Scientist: The target is the cyanophage baseplate Pam3 plug gp18 domain-containing protein from Bacillota.

Target sequence: MASVVIPLTPGTNQSLSCTLPVDSRNITLMFQFTYNSIGGYWFMTVKDKTGTVLLDGVPLVTGQYPAANLLRQYQYLGIGSAYVVPASSALTGDPDFNSLGSDYVLVWSDTAA

Starting binder sequence: NRERERERRARELRERILRNLAEFFKGYPGARLSDRELADGSLRVIVTVDGQTFINIFDLENQ

The predicted pose of the binder on its target:
């Protein structure tokens, strides 16, 4: 079971592309991360390698297994599982503008069973 | 004057981004970072680590 930490920078909107090992195969995904300061949440948009939007505006929130999987209802896409993981057990809540990529990391892994 | 301030902010953000990524990967032996300013003013940082490549793009003007 491979997990990959997605390298994000706190305090800035950003995009990235990478090829991830998911379900014993490599998939290329393109990400856009945007902070909504009114709601106080980061949002993730995921596109395939052709630029087609697969997921639009998924909020980056923490949680307990199995509800913590941000892609729980999207298993049919076959693009894996995603978790926002606090760097320490003392952290509560969800990442804000300055804590995504530091106190909270995004972890990508195989599609959940 | 607005142009100077915008250039200063973009430079400061670039330096912060590079510092943050370098610090993040300090615990990953063999990680390599390279950065380039693109024609549109965006910062591209390529990170290679453990056989993986991440291509991060930052819009320094619209933060």

Colleague: Every structure and binding outcome we discuss is a computational prediction, not a measurement.

Scientist: The first round mutates the binder with N20I, Q52R and I57E. What happens?

Colleague: They are predicted to weaken binding greatly, so the starting design stays. Originally, N20 on the binder's helix rests against target T9 and P10. On its third strand, Q52 touches target V4 and I57 pairs backbones with target S15. The mutant has no reliable pose, so the loss cannot be traced to one mutation.

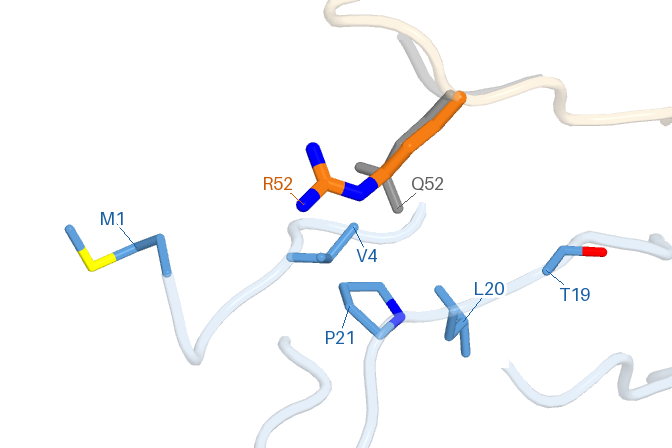
Q52R near target V4 and P21, with the old side chain gray, the new one orange and target residues blue. Throughout, dashed lines are the polar contacts of just the one model drawn; only those that persist from model to model count as bonds in the text.

Scientist: What about I17V in the helix, with V47T in the second strand?

Colleague: That pair outperforms the start in silico and becomes the best design so far. The smaller valine keeps isoleucine's contact with target T9 but not T12, while binder position 47 has no lasting contact either way. The contacts don't explain the gain.

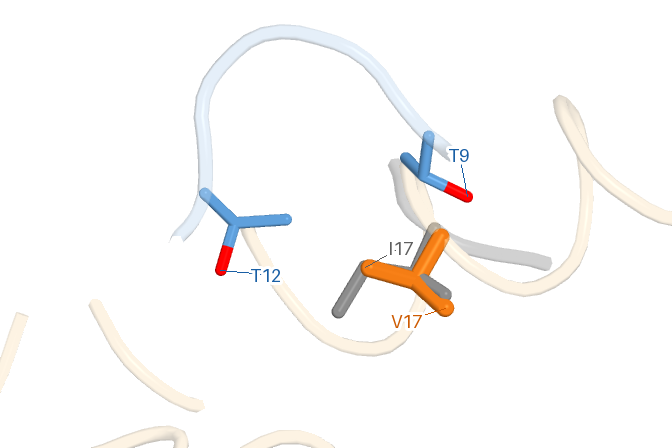
I17V beside target T9 and T12.

Scientist: Building on that, how do R16Y and F54H fare?

Colleague: The predicted effect is strongly negative. In the helix, R16 hydrogen-bonds to the backbone of target P10 and G11; tyrosine loses the G11 bond and leans on T9. In the third strand, F54 covers target V4, P7, L16 and C18, while histidine reaches only P7 and C18. A more polar ring may suit that hydrophobic patch poorly.

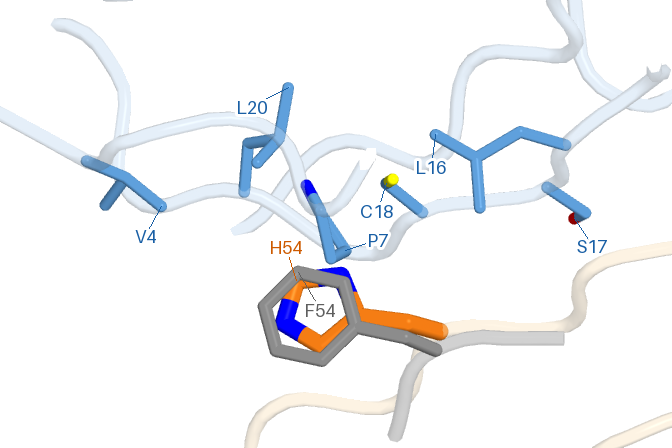
F54H among target V4, P7, L16 and C18.

Scientist: And Q52L, I55D and Q63N together?

Colleague: They underperform badly in silico. Binder L52 touches target V4, and D55 preserves the backbone pairing with target S17. The visible loss is at the binder's tail, where Q63 hydrogen-bonds to target T12 and the N13 backbone. Asparagine makes neither bond, perhaps because it is shorter.

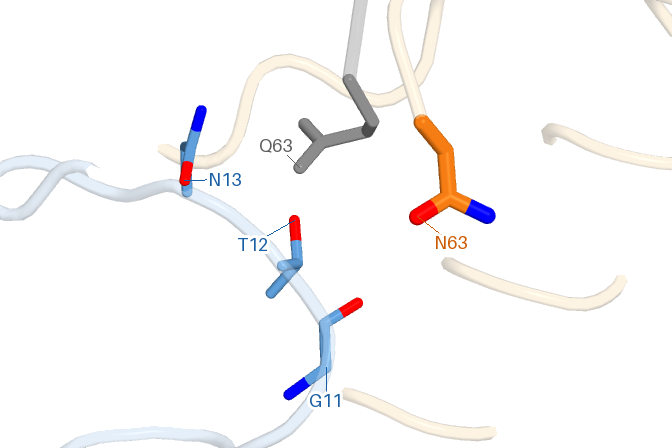
Q63N near target G11, T12 and N13.

Scientist: What do N56T and I57V do in the third strand?

Colleague: They are predicted to be very harmful. V57 keeps the backbone pairing with target S15, but T56 loses asparagine's hydrogen bond to the target P7 backbone and only grazes L16. Threonine may lack the reach. Binder V17 and F58 also lose contact with target T9.

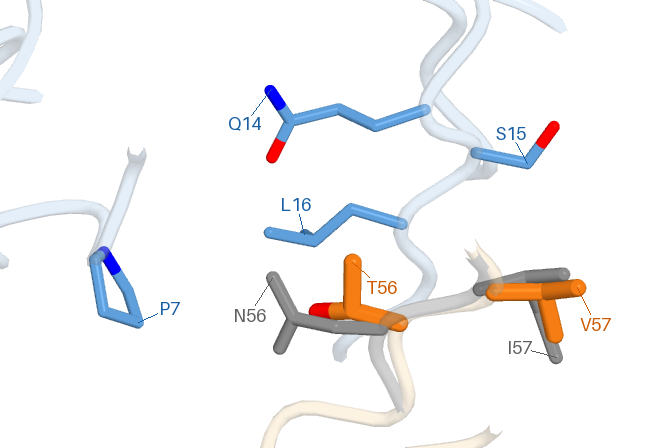
N56T and I57V with target P7, Q14, S15 and L16.

Scientist: How does the round with F24L, I55D and D59A turn out?

Colleague: It is predicted to strengthen binding, and all three carry forward. In the helix, L24 retains target V5 and P7 and adds V105, all suitably nonpolar. D55 still pairs with target S17. Where D59 has no stable contact, A59 joins its loop to target T12 and N13 through backbone hydrogen bonds. Binder N20 gains bonds to target L8, T9 and G101, although binder Q63 loses its own. No single mutation can take the credit.

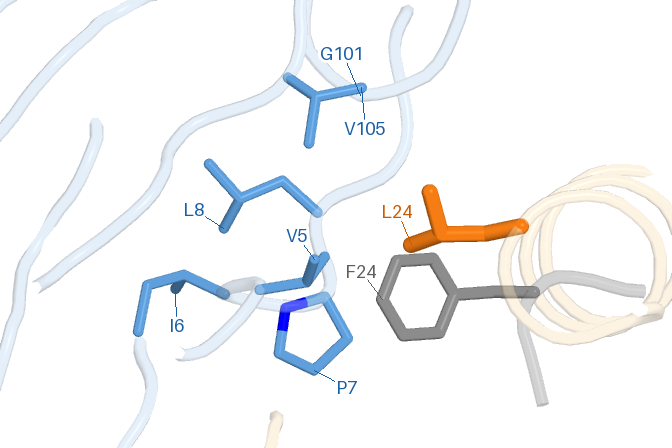
F24L beside target V5, P7 and V105.

Scientist: What about R36E and L43V, in the first and second strands?

Colleague: The pair falls far short of the best design so far, with a strongly negative predicted effect. Neither position steadily contacts the target, before or after, though binder R16 loses its bond to target G11. The charge reversal or the smaller side chain might disturb the binder's own fold.

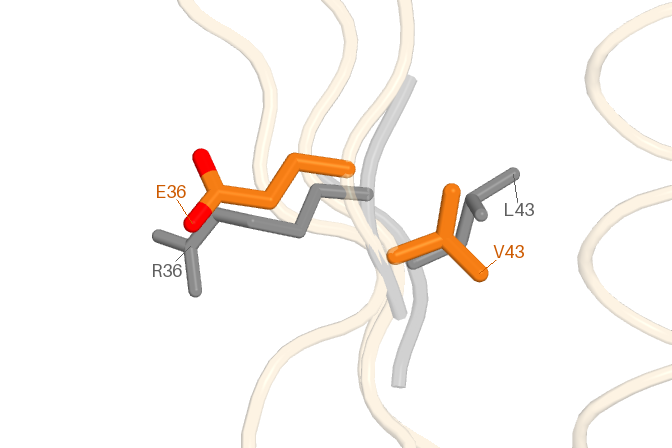
R36E and L43V, with no target residue close enough to draw.

Scientist: Suppose V17I restores the isoleucine, alongside Q63N?

Colleague: Binding is predicted to weaken sharply. I17 touches target T9 as valine does, and N63 gives up only a faint contact with target F97. Elsewhere, binder L13 leaves target T12 and binder R16 loses target G11. Extra bulk at position 17 may nudge the helix, but that mutation isn't isolated.

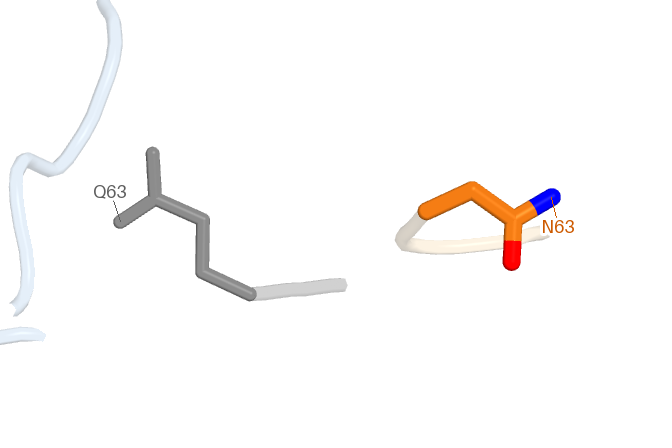
Q63N, with the old binder laid onto the new pose and no target residue close enough to draw.

Scientist: What comes of Y28F, in a loop, with F54V?

Colleague: They are predicted to be very harmful. Y28 only brushes target V5, and F28 makes no lasting contact. V54 keeps target P7, L16 and C18 but loses V4, suggesting that valine is too small to span the patch.

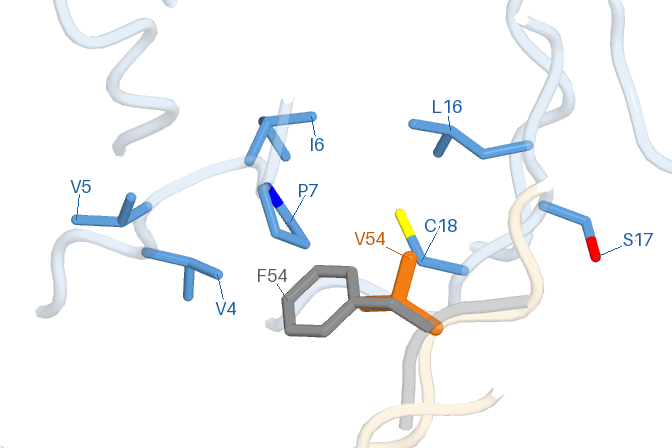
F54V facing target V4, P7, L16 and C18.

Scientist: And the loop mutations A31P and E61D?

Colleague: Their predicted effect is positive, so both join the best design so far. Neither position holds the target, before or after, but binder N62 gains a hydrogen bond to the target N13 backbone. The benefit may come indirectly, through loop shape or proline's stiffness.

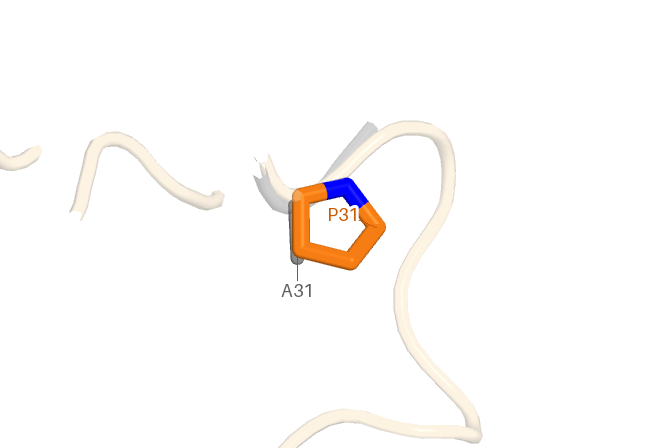
A31P, with no target residue close enough to draw.

Scientist: How about A22R with Q52L?

Colleague: They are predicted to be harmless, but bring no gain and aren't kept. Helix position 22 stays out of the interface, and L52 touches target V4 and P21 just as glutamine does. That contact apparently doesn't need an amide.

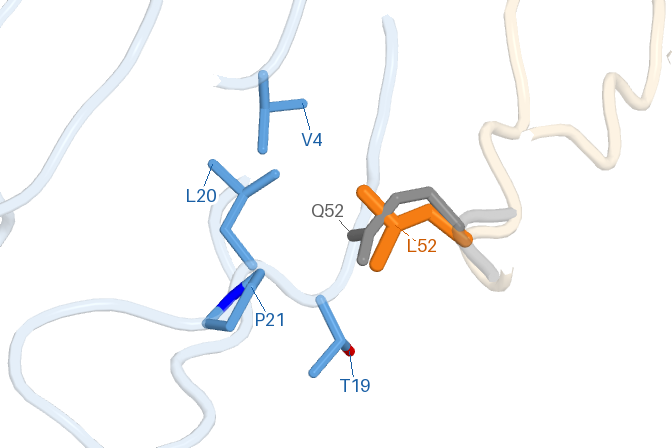
Q52L near target V4, T19, L20 and P21.

Scientist: What happens with F54E and N62M?

Colleague: The design underperforms severely in silico. Beforehand, F54 fills the hydrophobic patch, while N62 bonds to target N13 and rests against F97. Afterward, no dependable pose emerges. Burying a charge among nonpolar residues is a plausible cause, though methionine also removes a polar side chain.

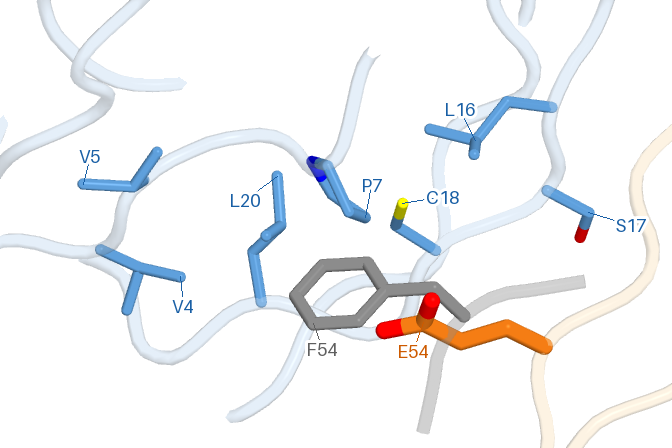
F54E with target V4, P7, L16 and C18.

Scientist: And if Q52L comes with P29E?

Colleague: The predicted effect is neutral, and the best design so far stands. Loop position 29 has no stable target contact with either residue, and L52 again preserves the contacts with target V4 and P21.

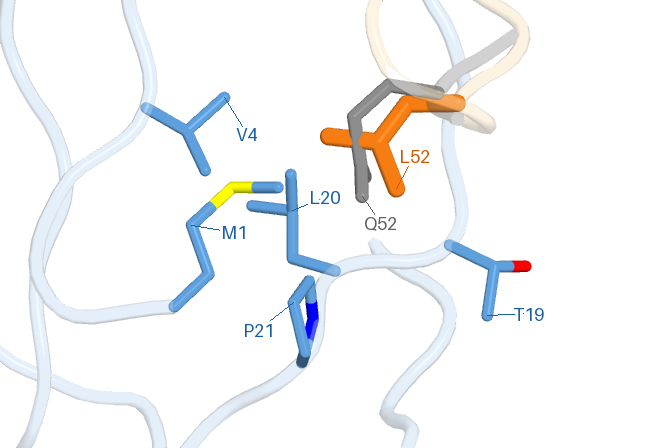
Q52L beside target M1, V4 and P21.

Scientist: What do R16K and V17M do to the helix?

Colleague: They are predicted to weaken binding greatly. K16 bonds to the backbone of target P10 but not G11; arginine's branched tip may be better at bridging both. M17 still touches target T9, but binder N20 loses its hold there, and binder N62 loses its bond to target N13.

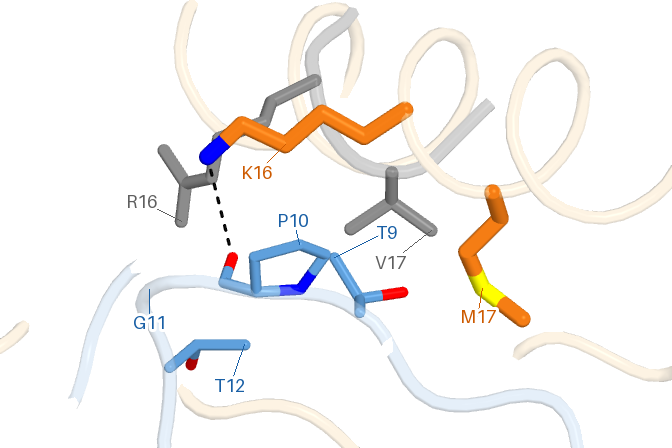
R16K and V17M along target T9, P10, G11 and T12.

Scientist: How does a round of Y28L, F54V and N56W fare?

Colleague: It underperforms by a wide margin in silico. W56 spreads over target V4, I6, P7, L16 and C18 but lacks asparagine's bond to P7. V54 now touches target V4 and L20, and L28 has no lasting contact. The pose shifts, and binder R16 loses its bond to target P10. Tryptophan seems to take over the patch at the expense of the helix's placement.

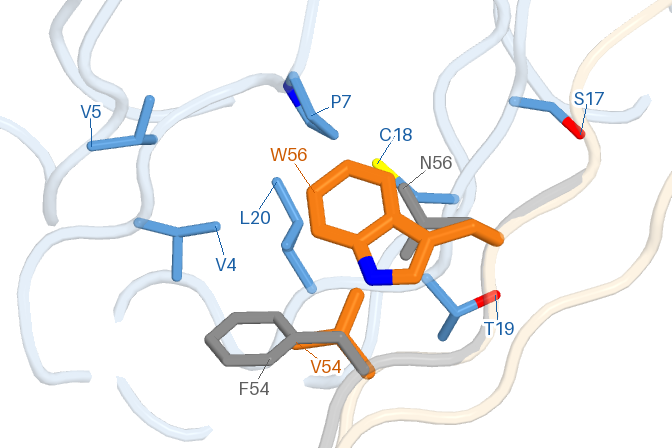
N56W and F54V near target V4, P7, C18 and L20, with the old binder laid onto the new pose.

Scientist: What about N20Q with Y28E?

Colleague: The predicted effect is strongly negative. N20 hydrogen-bonds to target T9 and the backbones of L8 and G101. Glutamine lies against target T9 and P10 but keeps only the G101 bond, so its extra length may misplace the amide. E28 also loses tyrosine's faint contact with target V5.

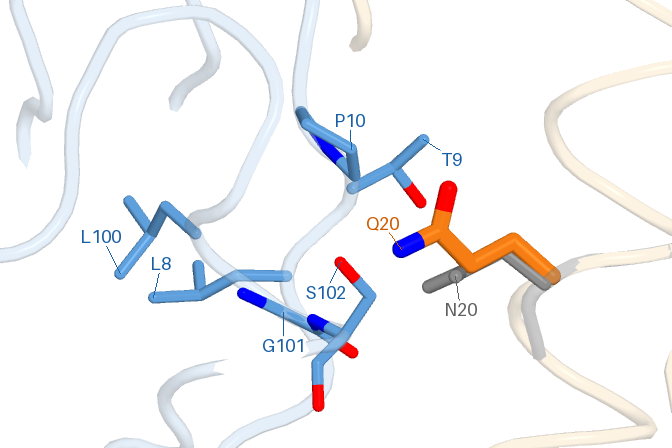
N20Q among target L8, T9, P10 and G101.

Scientist: And F54V, N56I and I57M, all in the third strand?

Colleague: They are predicted to be very harmful. No trustworthy pose remains to compare. Valine shrinks the side chain covering the patch, and isoleucine's side chain cannot hydrogen-bond to target P7. Either could matter, as could methionine at the position paired with target S15.

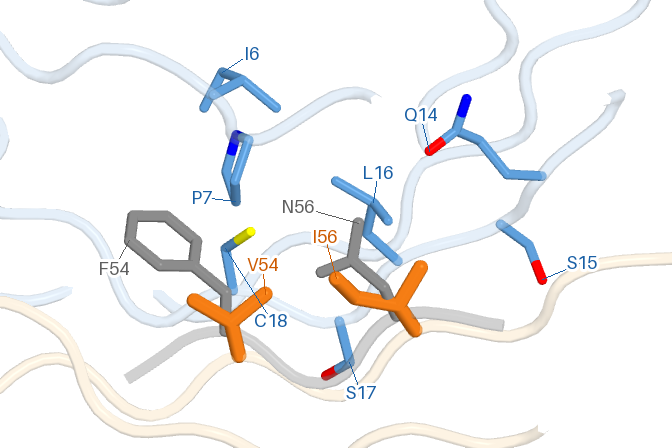
F54V and N56I near target P7, L16 and C18.

Scientist: What is the outcome of N20D, L21Q and F58V?

Colleague: Binding is predicted to weaken sharply. D20 loses asparagine's hydrogen bonds, probably because aspartate cannot donate to backbone carbonyls. In the helix, L21 sits against target P7, which the polar Q21 only skims. In the third strand, V58 keeps target T9 and T12 but loses phenylalanine's reach to Q14.

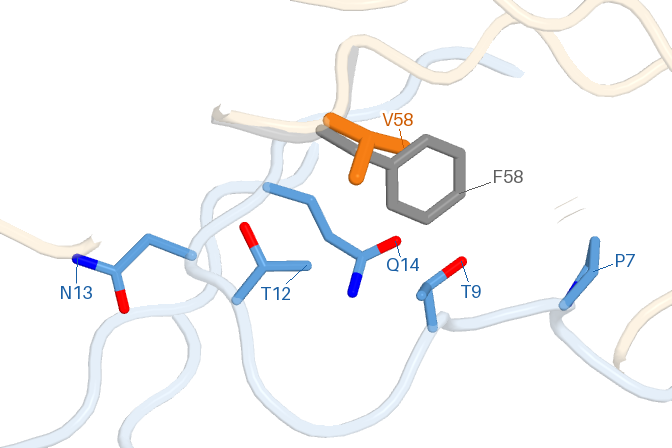
F58V beside target T9, T12 and Q14.

Scientist: Which design is best overall?

Colleague: The one carrying I17V, F24L, A31P, V47T, I55D, D59A and E61D. It far outperforms the start in silico, and its interface is confidently predicted.

Final sequence: NRERERERRARELRERVLRNLAELFKGYPGPRLSDRELADGSLRVITTVDGQTFDNIFALDNQ

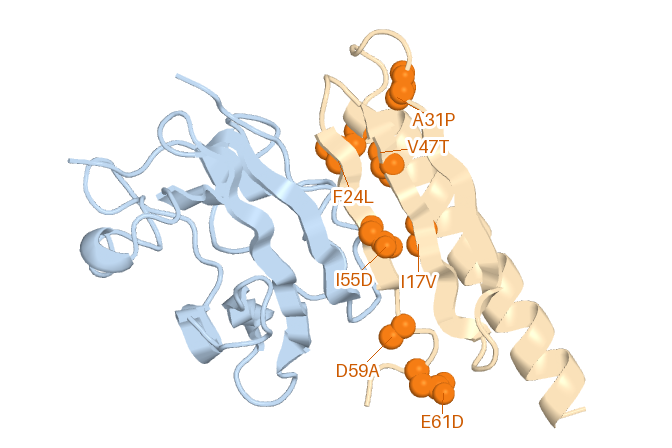
The final complex, with the target pale blue, the binder pale orange and side chains that differ from the start as orange spheres.

Scientist: So what does this target want from a binder?

Colleague: The predictions favor a strand paired with the target's S15 to S17 edge and a helix along its V5 to T12 loop. Because mutations come in groups, preferences at single positions are inferences.

On the binder's strand, they favor a large nonpolar F54 over target V4, P7, L16 and C18, the N56 amide bonding to target P7, and an aromatic F58 reaching target Q14. Binder positions 55 and 57 pair through their backbones, while a small A59 and a polar N62 extend the hydrogen bonding to target N13. Binder position 52 accepts glutamine or leucine.

On the helix, they favor R16 bridging target P10 and G11, a compact V17, and the short N20 amide linking target L8, T9 and G101. The binder's nonpolar L21, L24 and F25 gather around target P7.

The predictions argue against small, polar or charged residues at binder position 54, against replacing R16, N20 or N56, and against assuming that a mutation away from the interface is safe.